The target is phosphoglycolate phosphatase from Prevotellaceae.

Target sequence: MKTRIVILDFDGTLGDSQTLITRTMRETLQRVGLPEKTEEECAKTIGLPLKQCFLALMDMTDEMAEKCTSAYREIFERNNIHGAVPAFPGVIKTIKKLHDDGLTVTIASSRGHHSLAAFVEELHLEPYISLILGADDVEKAKPNAEPVLKTLHHFGLQPAEALVVGDTAFDILMGRNAGTKTCGVTYGNGSKEDLQAALADYIIDEFAEIEQCLE

Starting binder: MSREERDRERAEAMAEELSRELDEKEFFRAMLAVFMKGEELEEEGDEDAFYYQLLTAIMWKLYREMNE

Backbone model:
């Protein structure tokens, strides 16, 4: 079936957010009184959902992991200032071209809805992004199919008409669980090996190459 | 020993066993299944969710070491 909709992750796919994430993680550890970790140690956990990032970073109780998650979200809001997350090369031009070529372009991300909307506004992409689903817009997070199925139901489209694009195995699994085509990008937080293990249909090295995955 | 300490020991042992039994792709897919189970239990309010969330994190760490 011909692709009619592209469902995009944000962090590591559209926005180069690794520095913001690792800085926020390190500040979180300091806030809650846990041992310091390097940027490199924090970066190795990126690709997991937030709570699991902290659980992978060091031994801690369930209560402390939840406390880290809550503190992280608060600190993230303070750190996520204008310009904190630059777009990856080619992202803005490619989104505009996909839209102008008649595709529906949407975002489905583990980031909060308001943060995603702020990014879209900052880049002047409002006319080109038809729907934003953040973590607070769904009950079940990736790799559950819900974010994708909710998006498809909104537009009355079938899974076979969708391409889900992300940088981690959780994005690929989400698309596969919904029955969509999937595209992994290698420049983000997950490795090419992760994307292959998750059985991505396409693996691309630059965002603009998405145009070659629509058929 | 607390429940969480026992869960950590169980999760470490399970992750180690799976790493020996499964190739890298199978191991990664098993980790994703473990993650899904943890999320289901969390939604139900089941205290066992933590074991699966912890196992996910440990398996992720081991998986990254396999690929270094």
């Amino acid at each position: 079936m011909k692709t009619r909709i592209v469902i995009l992750d944000f962090d590591g796919t559209l926005g180069d957010s690794q520095t913001l994430i690792t800085r926020t993680m390190r500040e979180t550890l300091q806030r809650v009184g846990l041992p310091e970790k390097t940027e490199e140690e924090c970066a190795k956990t990126i690709g997991l959902p937030l709570k699991q990032c902290f659980l992978a970073l060091m031994d801690m109780t369930d209560e402390m992991a939840e406390k880290c998650t809550s503190a992280y979200r608060e600190i993230f809001e303070r750190n996520n200032i204008h310009g904190a997350v630059p777009a990856f090369p080619g992202v803005i031009k490619t989104i505009k071209k996909l839209h102008d070529d008649g595709l529906t372009v949407t975002i489905a991300s583990s980031r909060g809805h308001h943060s995603l909307a702020a990014f879209v506004e900052e880049l002047h992409l409002e006319p080109y992004i038809s729907l934003i689903l953040g973590a607070d817009d769904v009950e079940k997070a990736k790799p559950n199919a819900e974010p994708v199925l909710k998006t498809l139901h909104h537009f009355g489209l079938q899974p076979a008409e969708a391409l889900v694009v992300g940088d981690t195995a959780f994005d690929i699994l989400m698309g596969r669980n919904a029955g969509t085509k999937t595209c992994g990008v290698t420049y983000g937080n997950g490795s090419k090996e992760d994307l292959q293990a998750a059985l991505a249909d396409y693996i691309i090295d630059e965002f603009a190459e998405i145009e070659q995955c629509l058929e | 020993m607390s429940r969480e300490e026992r869960d950590r020991e169980r999760a470490e042992a399970m992750a180690e066993e799976l790493s020996r039994e499964l190739d890298e792709k199978e191991f990664f897919r098993a980790m994703l299944a473990v993650f899904m189970k943890g999320e289901e239990l969390e939604e139900e309010g089941d205290e066992d969710a933590f074991y699966y969330q912890l196992l996910t994190a440990i398996m992720w760490k081991l998986y990254r070491e396999m690929n270094e």

All structures and better-or-poorer verdicts here come from computation, with no affinity measured.

F35Y, on the binder's second helix, gives a better predicted binder. Tyrosine sits against the same target residues as phenylalanine: P49, Q52, P143 and F170. The site evidently accepts an aromatic ring with a polar tip, but the hydroxyl makes no new hydrogen bond, so the contacts don't explain the gain. This variant becomes the parent.

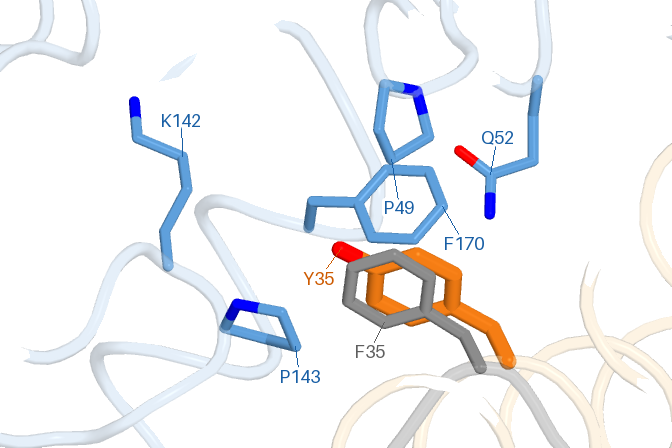
F35Y beside target P49, Q52, P143 and F170, with the old side chain gray, the new one orange and target residues blue. Only one of the repeated predictions is pictured each time, with dashes for its possible hydrogen bonds; a bond that most other predictions lack is treated as absent in the text.

With E4D+W60Y, the design is again a better predicted binder. On helix 1, the shorter D4 keeps the contact with target T61 and the hydrogen bond to the D62 backbone, while no longer placing its negative charge near that of D62. On helix 3, Y60 still rests on target G47 and L48 but loses tryptophan's hydrogen bond to the K44 backbone. Reduced repulsion may help, though neither mutation can be credited alone. Both carry forward.

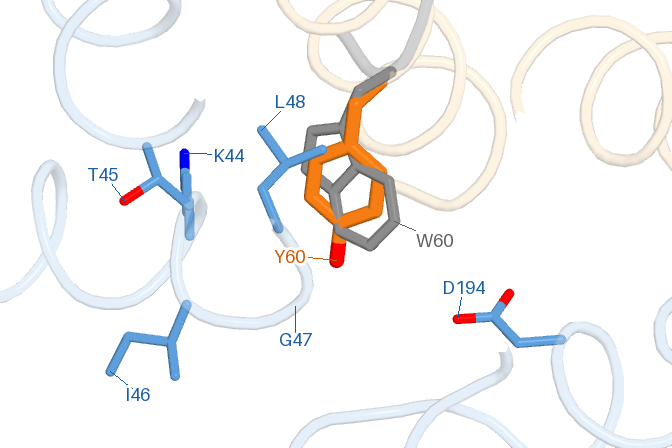
W60Y with target K44, G47, L48 and D194.

L32A+M36L makes a much poorer predicted binder. Binder L32 covers a hydrophobic patch formed by target A169, F170 and L173, whereas alanine only grazes L173. L36 meets target P143 just as methionine does, so the uncovered patch is the likelier cause. The parent stays.

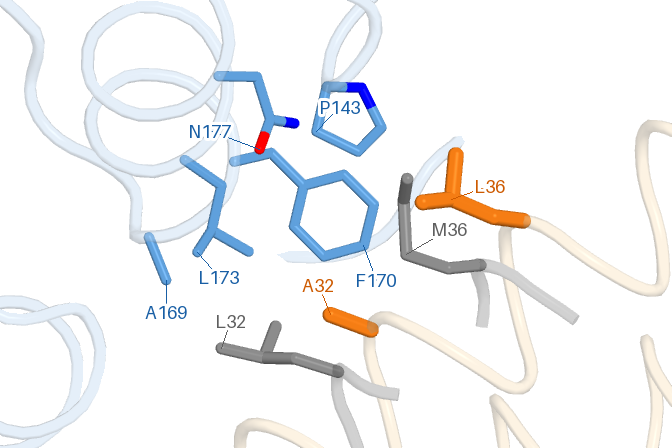
L32A+M36L near target P143, A169, F170 and L173.

Q53D leaves predicted binding about the same. This helix 3 glutamine hydrogen-bonds to target K51. Aspartate forms a salt bridge there and adds a hydrogen bond to target Q52, but also sits near the target's acidic D62. Attraction and repulsion may cancel, and the parent keeps glutamine.

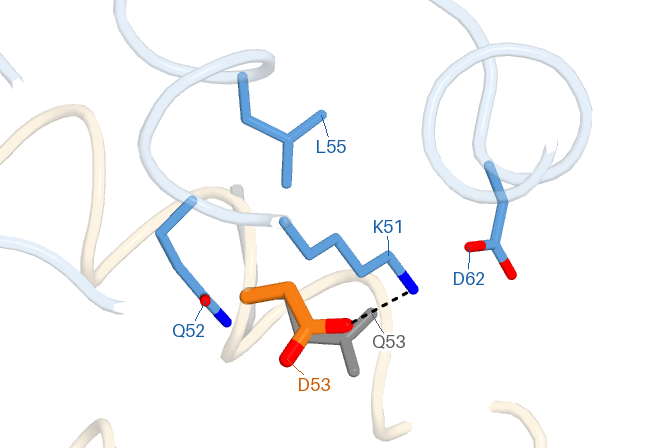
Q53D among target K51, Q52, L55 and D62.

E43Q+Y60F is neither a better nor a poorer predicted binder. Position 43, on helix 2, only brushes the target around K140 with either side chain. F60 stays on target L48 and trades G47 for T45, suggesting that the ring matters more here than the hydroxyl. Neither mutation is kept.

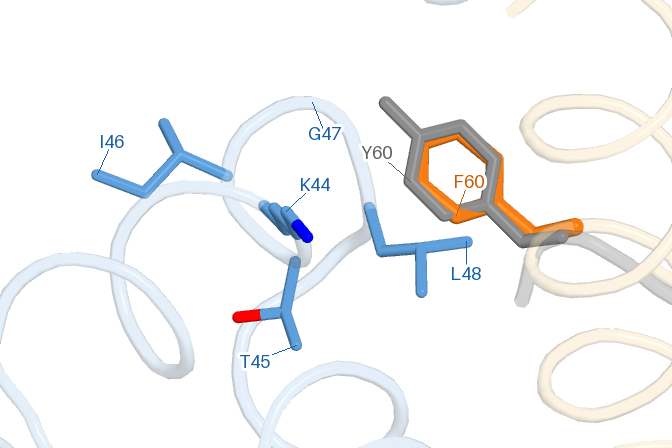
Y60F beside target T45, G47 and L48.

A far poorer predicted binder comes from F28W+L32F, both on helix 2. W28 retains target A169 and A197 but loses D194, while F32 keeps L173 and loses A169 and F170. The hydrogen bond from binder Y63 to target D194 also disappears. Larger rings on neighboring helical turns probably fit this surface badly, even though they are hydrophobic. The pair is discarded.

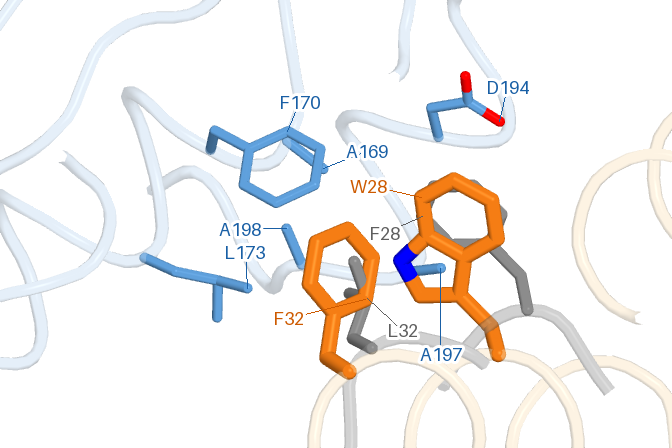
F28W+L32F against target A169, F170, L173, D194 and A197.

R8I+L55A yields a poorer predicted binder and is dropped. On helix 1, R8 forms a salt bridge with target D59 and a hydrogen bond to the M60 backbone. Isoleucine can make neither and simply leans on D59. Binder position 55, on helix 3, has no stable target contact before or after, so any effect there is presumably indirect.

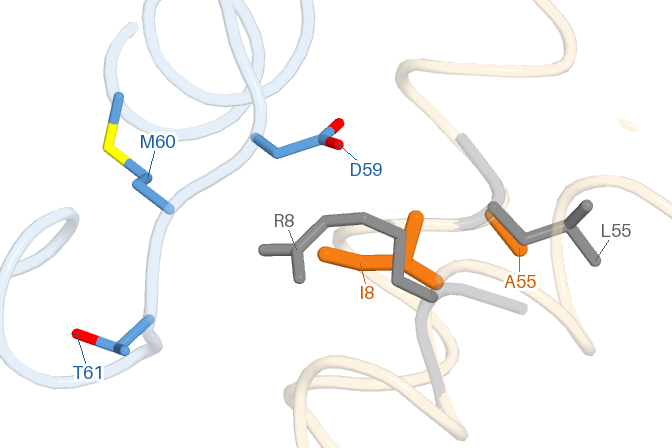
R8I+L55A, with target D59, M60 and T61.

Q53R on its own is a much poorer predicted binder. Arginine still lies against target K51, but replaces glutamine's hydrogen bond with one positive charge beside another. Since neutral glutamine and acidic aspartate both work here, repulsion is a reasonable explanation. Q53 stays.

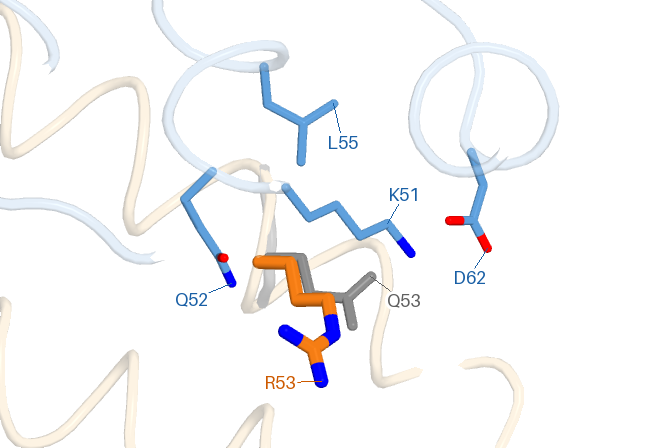
Q53R near target K51, Q52 and D62.

For R8L, predicted binding is essentially unchanged, and the parent is retained. Like isoleucine, leucine touches target D59 while giving up the salt bridge and the hydrogen bond to M60. Those polar contacts therefore look dispensable. The R8I+L55A result may instead reflect weakened packing within the binder from L55A, or the poorer fit of beta-branched isoleucine in a helix.

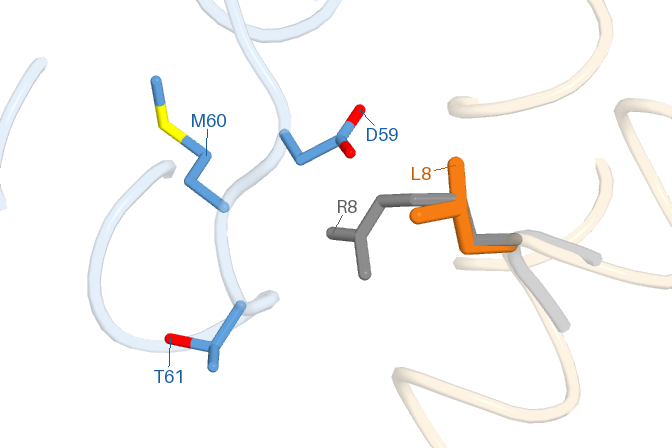
R8L next to target D59, M60 and T61.

R29Q+F50N produces a far poorer predicted binder and is not kept. On helix 2, Q29 preserves arginine's hydrogen bond to the target A197 backbone but loses L199. On helix 3, F50 lies across target L55, T61 and D62, whereas asparagine reaches only D62, to which it hydrogen-bonds. That bond seems a poor trade for the ring's broad nonpolar contact, although R29Q may share the blame.

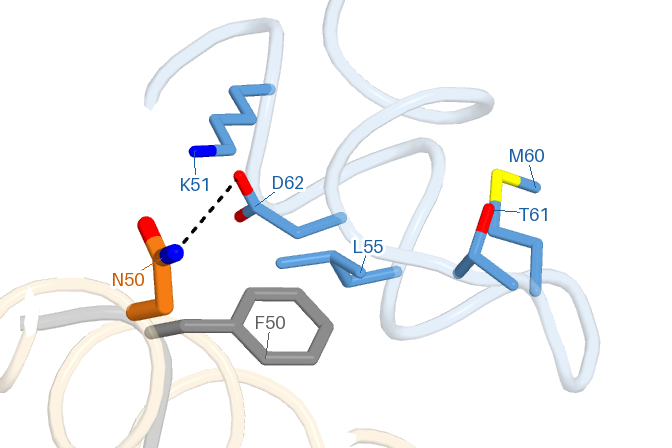
F50N with target L55, T61 and D62.

The R29K+E43H variant is a poorer predicted binder. Lysine keeps the positive charge but loses the hydrogen bond to the target A197 backbone and only skims L199. H43 gives up glutamate's faint contact with target K140. Arginine's reach and hydrogen-bonding head may matter more than its charge, but the mutations aren't separated. The parent stands.

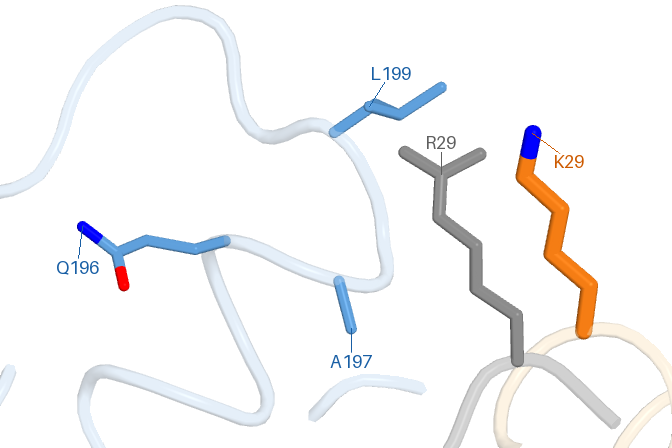
R29K beside target Q196, A197 and L199.

E43F+F50I is a much poorer predicted binder, with no reliable bound arrangement from which to read new contacts. In the parent, E43 is peripheral, while F50 covers target L55, T61 and D62. Isoleucine may be unable to replace that flat ring despite being hydrophobic, though F43 could also contribute. Both are dropped.

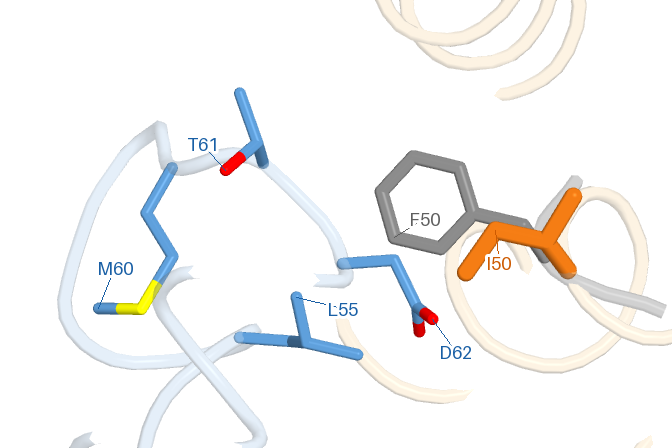
F50I, with target L55, M60, T61 and D62.

Combining F28I+E43Y gives a far poorer predicted binder, which cannot be placed on the target with confidence. The parent's F28 rests on target A169, D194 and A197, and the small alanines plausibly leave room for a ring that isoleucine cannot fill. The effect of Y43 is unresolved, and neither mutation carries forward.

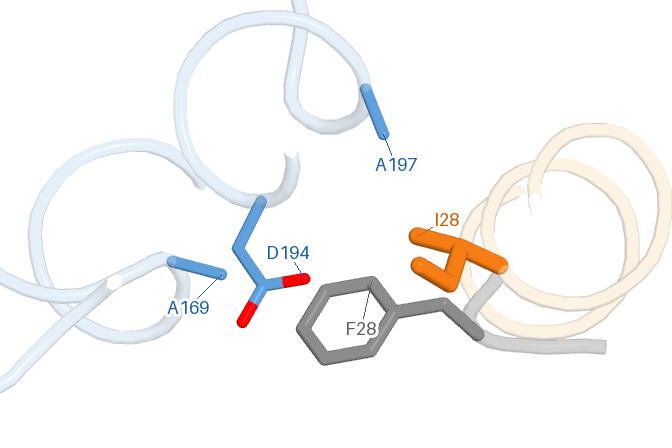
F28I, with target A169, D194 and A197.

F28Y+A57L also comes out as a much poorer predicted binder, its position on the target uncertain. Tyrosine adds a hydroxyl to the ring that faces target A169 and A197. On helix 3, the parent's A57 tucks against target Q52, L55 and A56, where leucine may be too bulky. Either could disrupt the fit, and the parent is unchanged.

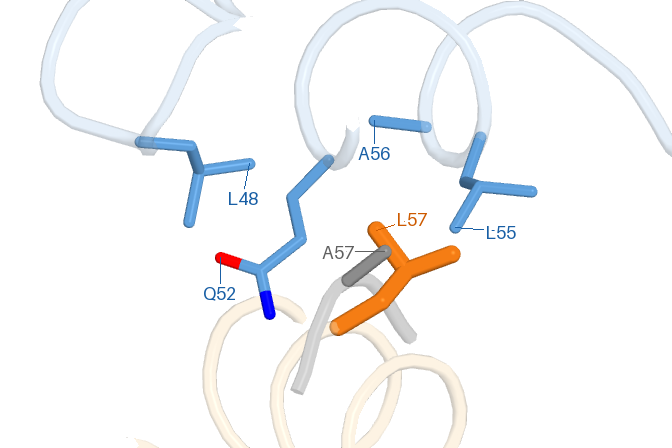
A57L, with target L48, Q52, L55 and A56.

R64K+N67L, at the end of helix 3, makes a better predicted binder. R64 hydrogen-bonds to the target K44 backbone, while lysine instead forms a salt bridge with target D194. N67 has no lasting contact, but leucine settles against target E193, presumably along its nonpolar stem. Binder K61 also picks up target A56. Either mutation could account for the gain, and both enter the parent.

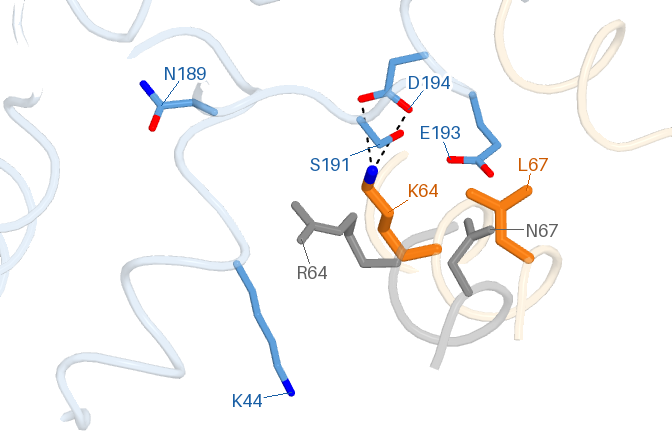
R64K+N67L near target K44, E193 and D194.

E12H makes no appreciable difference to predicted binding. Neither side chain at this helix 1 position holds a contact with the target. A hydrogen bond appears elsewhere, between binder Y60 and target D194, without improving the result. E12 stays.

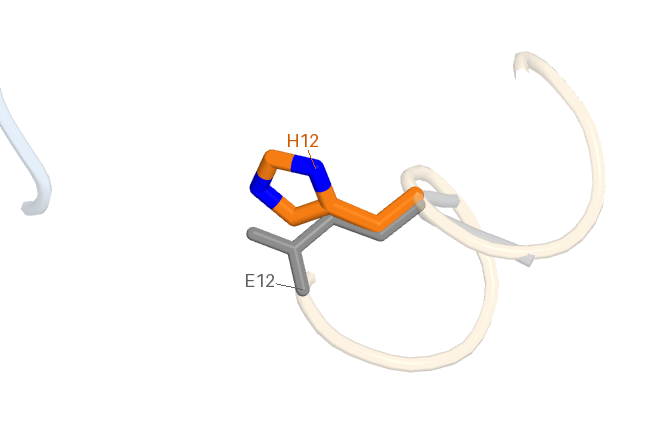
E12H, with no target residue close enough to draw.

R29Q+Y63N is a far poorer predicted binder and has no dependable bound model. In the parent, R29 hydrogen-bonds to the target A197 backbone, and Y63 on helix 3 to target D194. Asparagine is probably too short to span the same gap. However, both variants containing R29Q fare badly, so Y63N cannot be singled out. The parent remains.

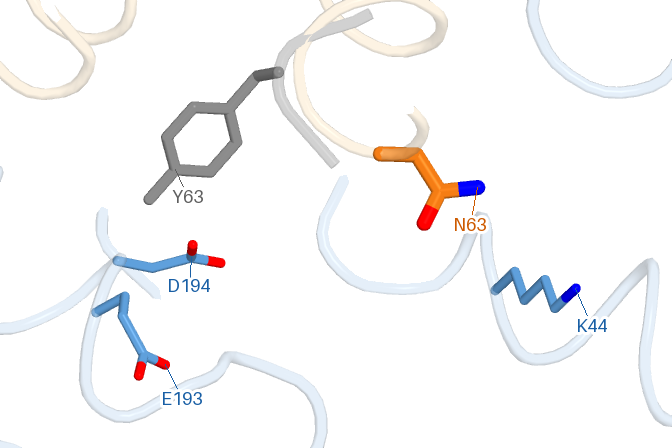
Y63N laid onto the parent's pose, with target K44, E193 and D194.

The best design overall carries E4D+F35Y+W60Y+R64K+N67L. It is a far better predicted binder than the start, with a confidently modelled interface.

Final binder: MSRDERDRERAEAMAEELSRELDEKEFFRAMLAVYMKGEELEEEGDEDAFYYQLLTAIMYKLYKEMLE

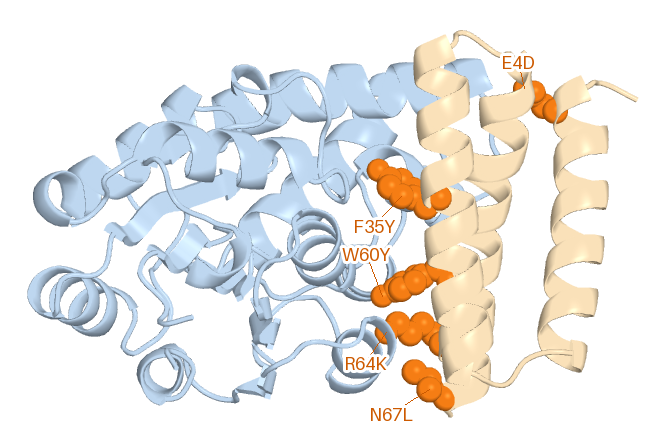
The final complex, with the target pale blue, the binder pale orange and side chains that differ from the start as orange spheres.

For this target, the predictions favor a closely fitted, largely nonpolar face on helices 2 and 3. Binder F28 sits on target A169 and A197, L32 on A169, F170 and L173, and Y35 among P49, Q52, P143 and F170. Helix 3 contributes F50 over target L55 and T61, a small A57 against Q52, L55 and A56, and tyrosine or phenylalanine at 60 over L48. Variants that resize 28, 32, 50 or 57 all fare much worse, though each carries a second mutation.

Around that core, the predictions favor glutamine or aspartate at binder 53 facing target K51, R29 reaching the target A197 backbone, and Y63 and K64 engaging target D194. The short acidic D4 near target D62 and nonpolar L67 on target E193 both belong to improved pairs. Binder positions 8 and 12 tolerate leucine and histidine, respectively. The things to avoid are a positive charge beside target K51 and, less certainly, trading a well-seated hydrophobic side chain for one that is smaller, bulkier or more polar at 28, 32, 50 or 57.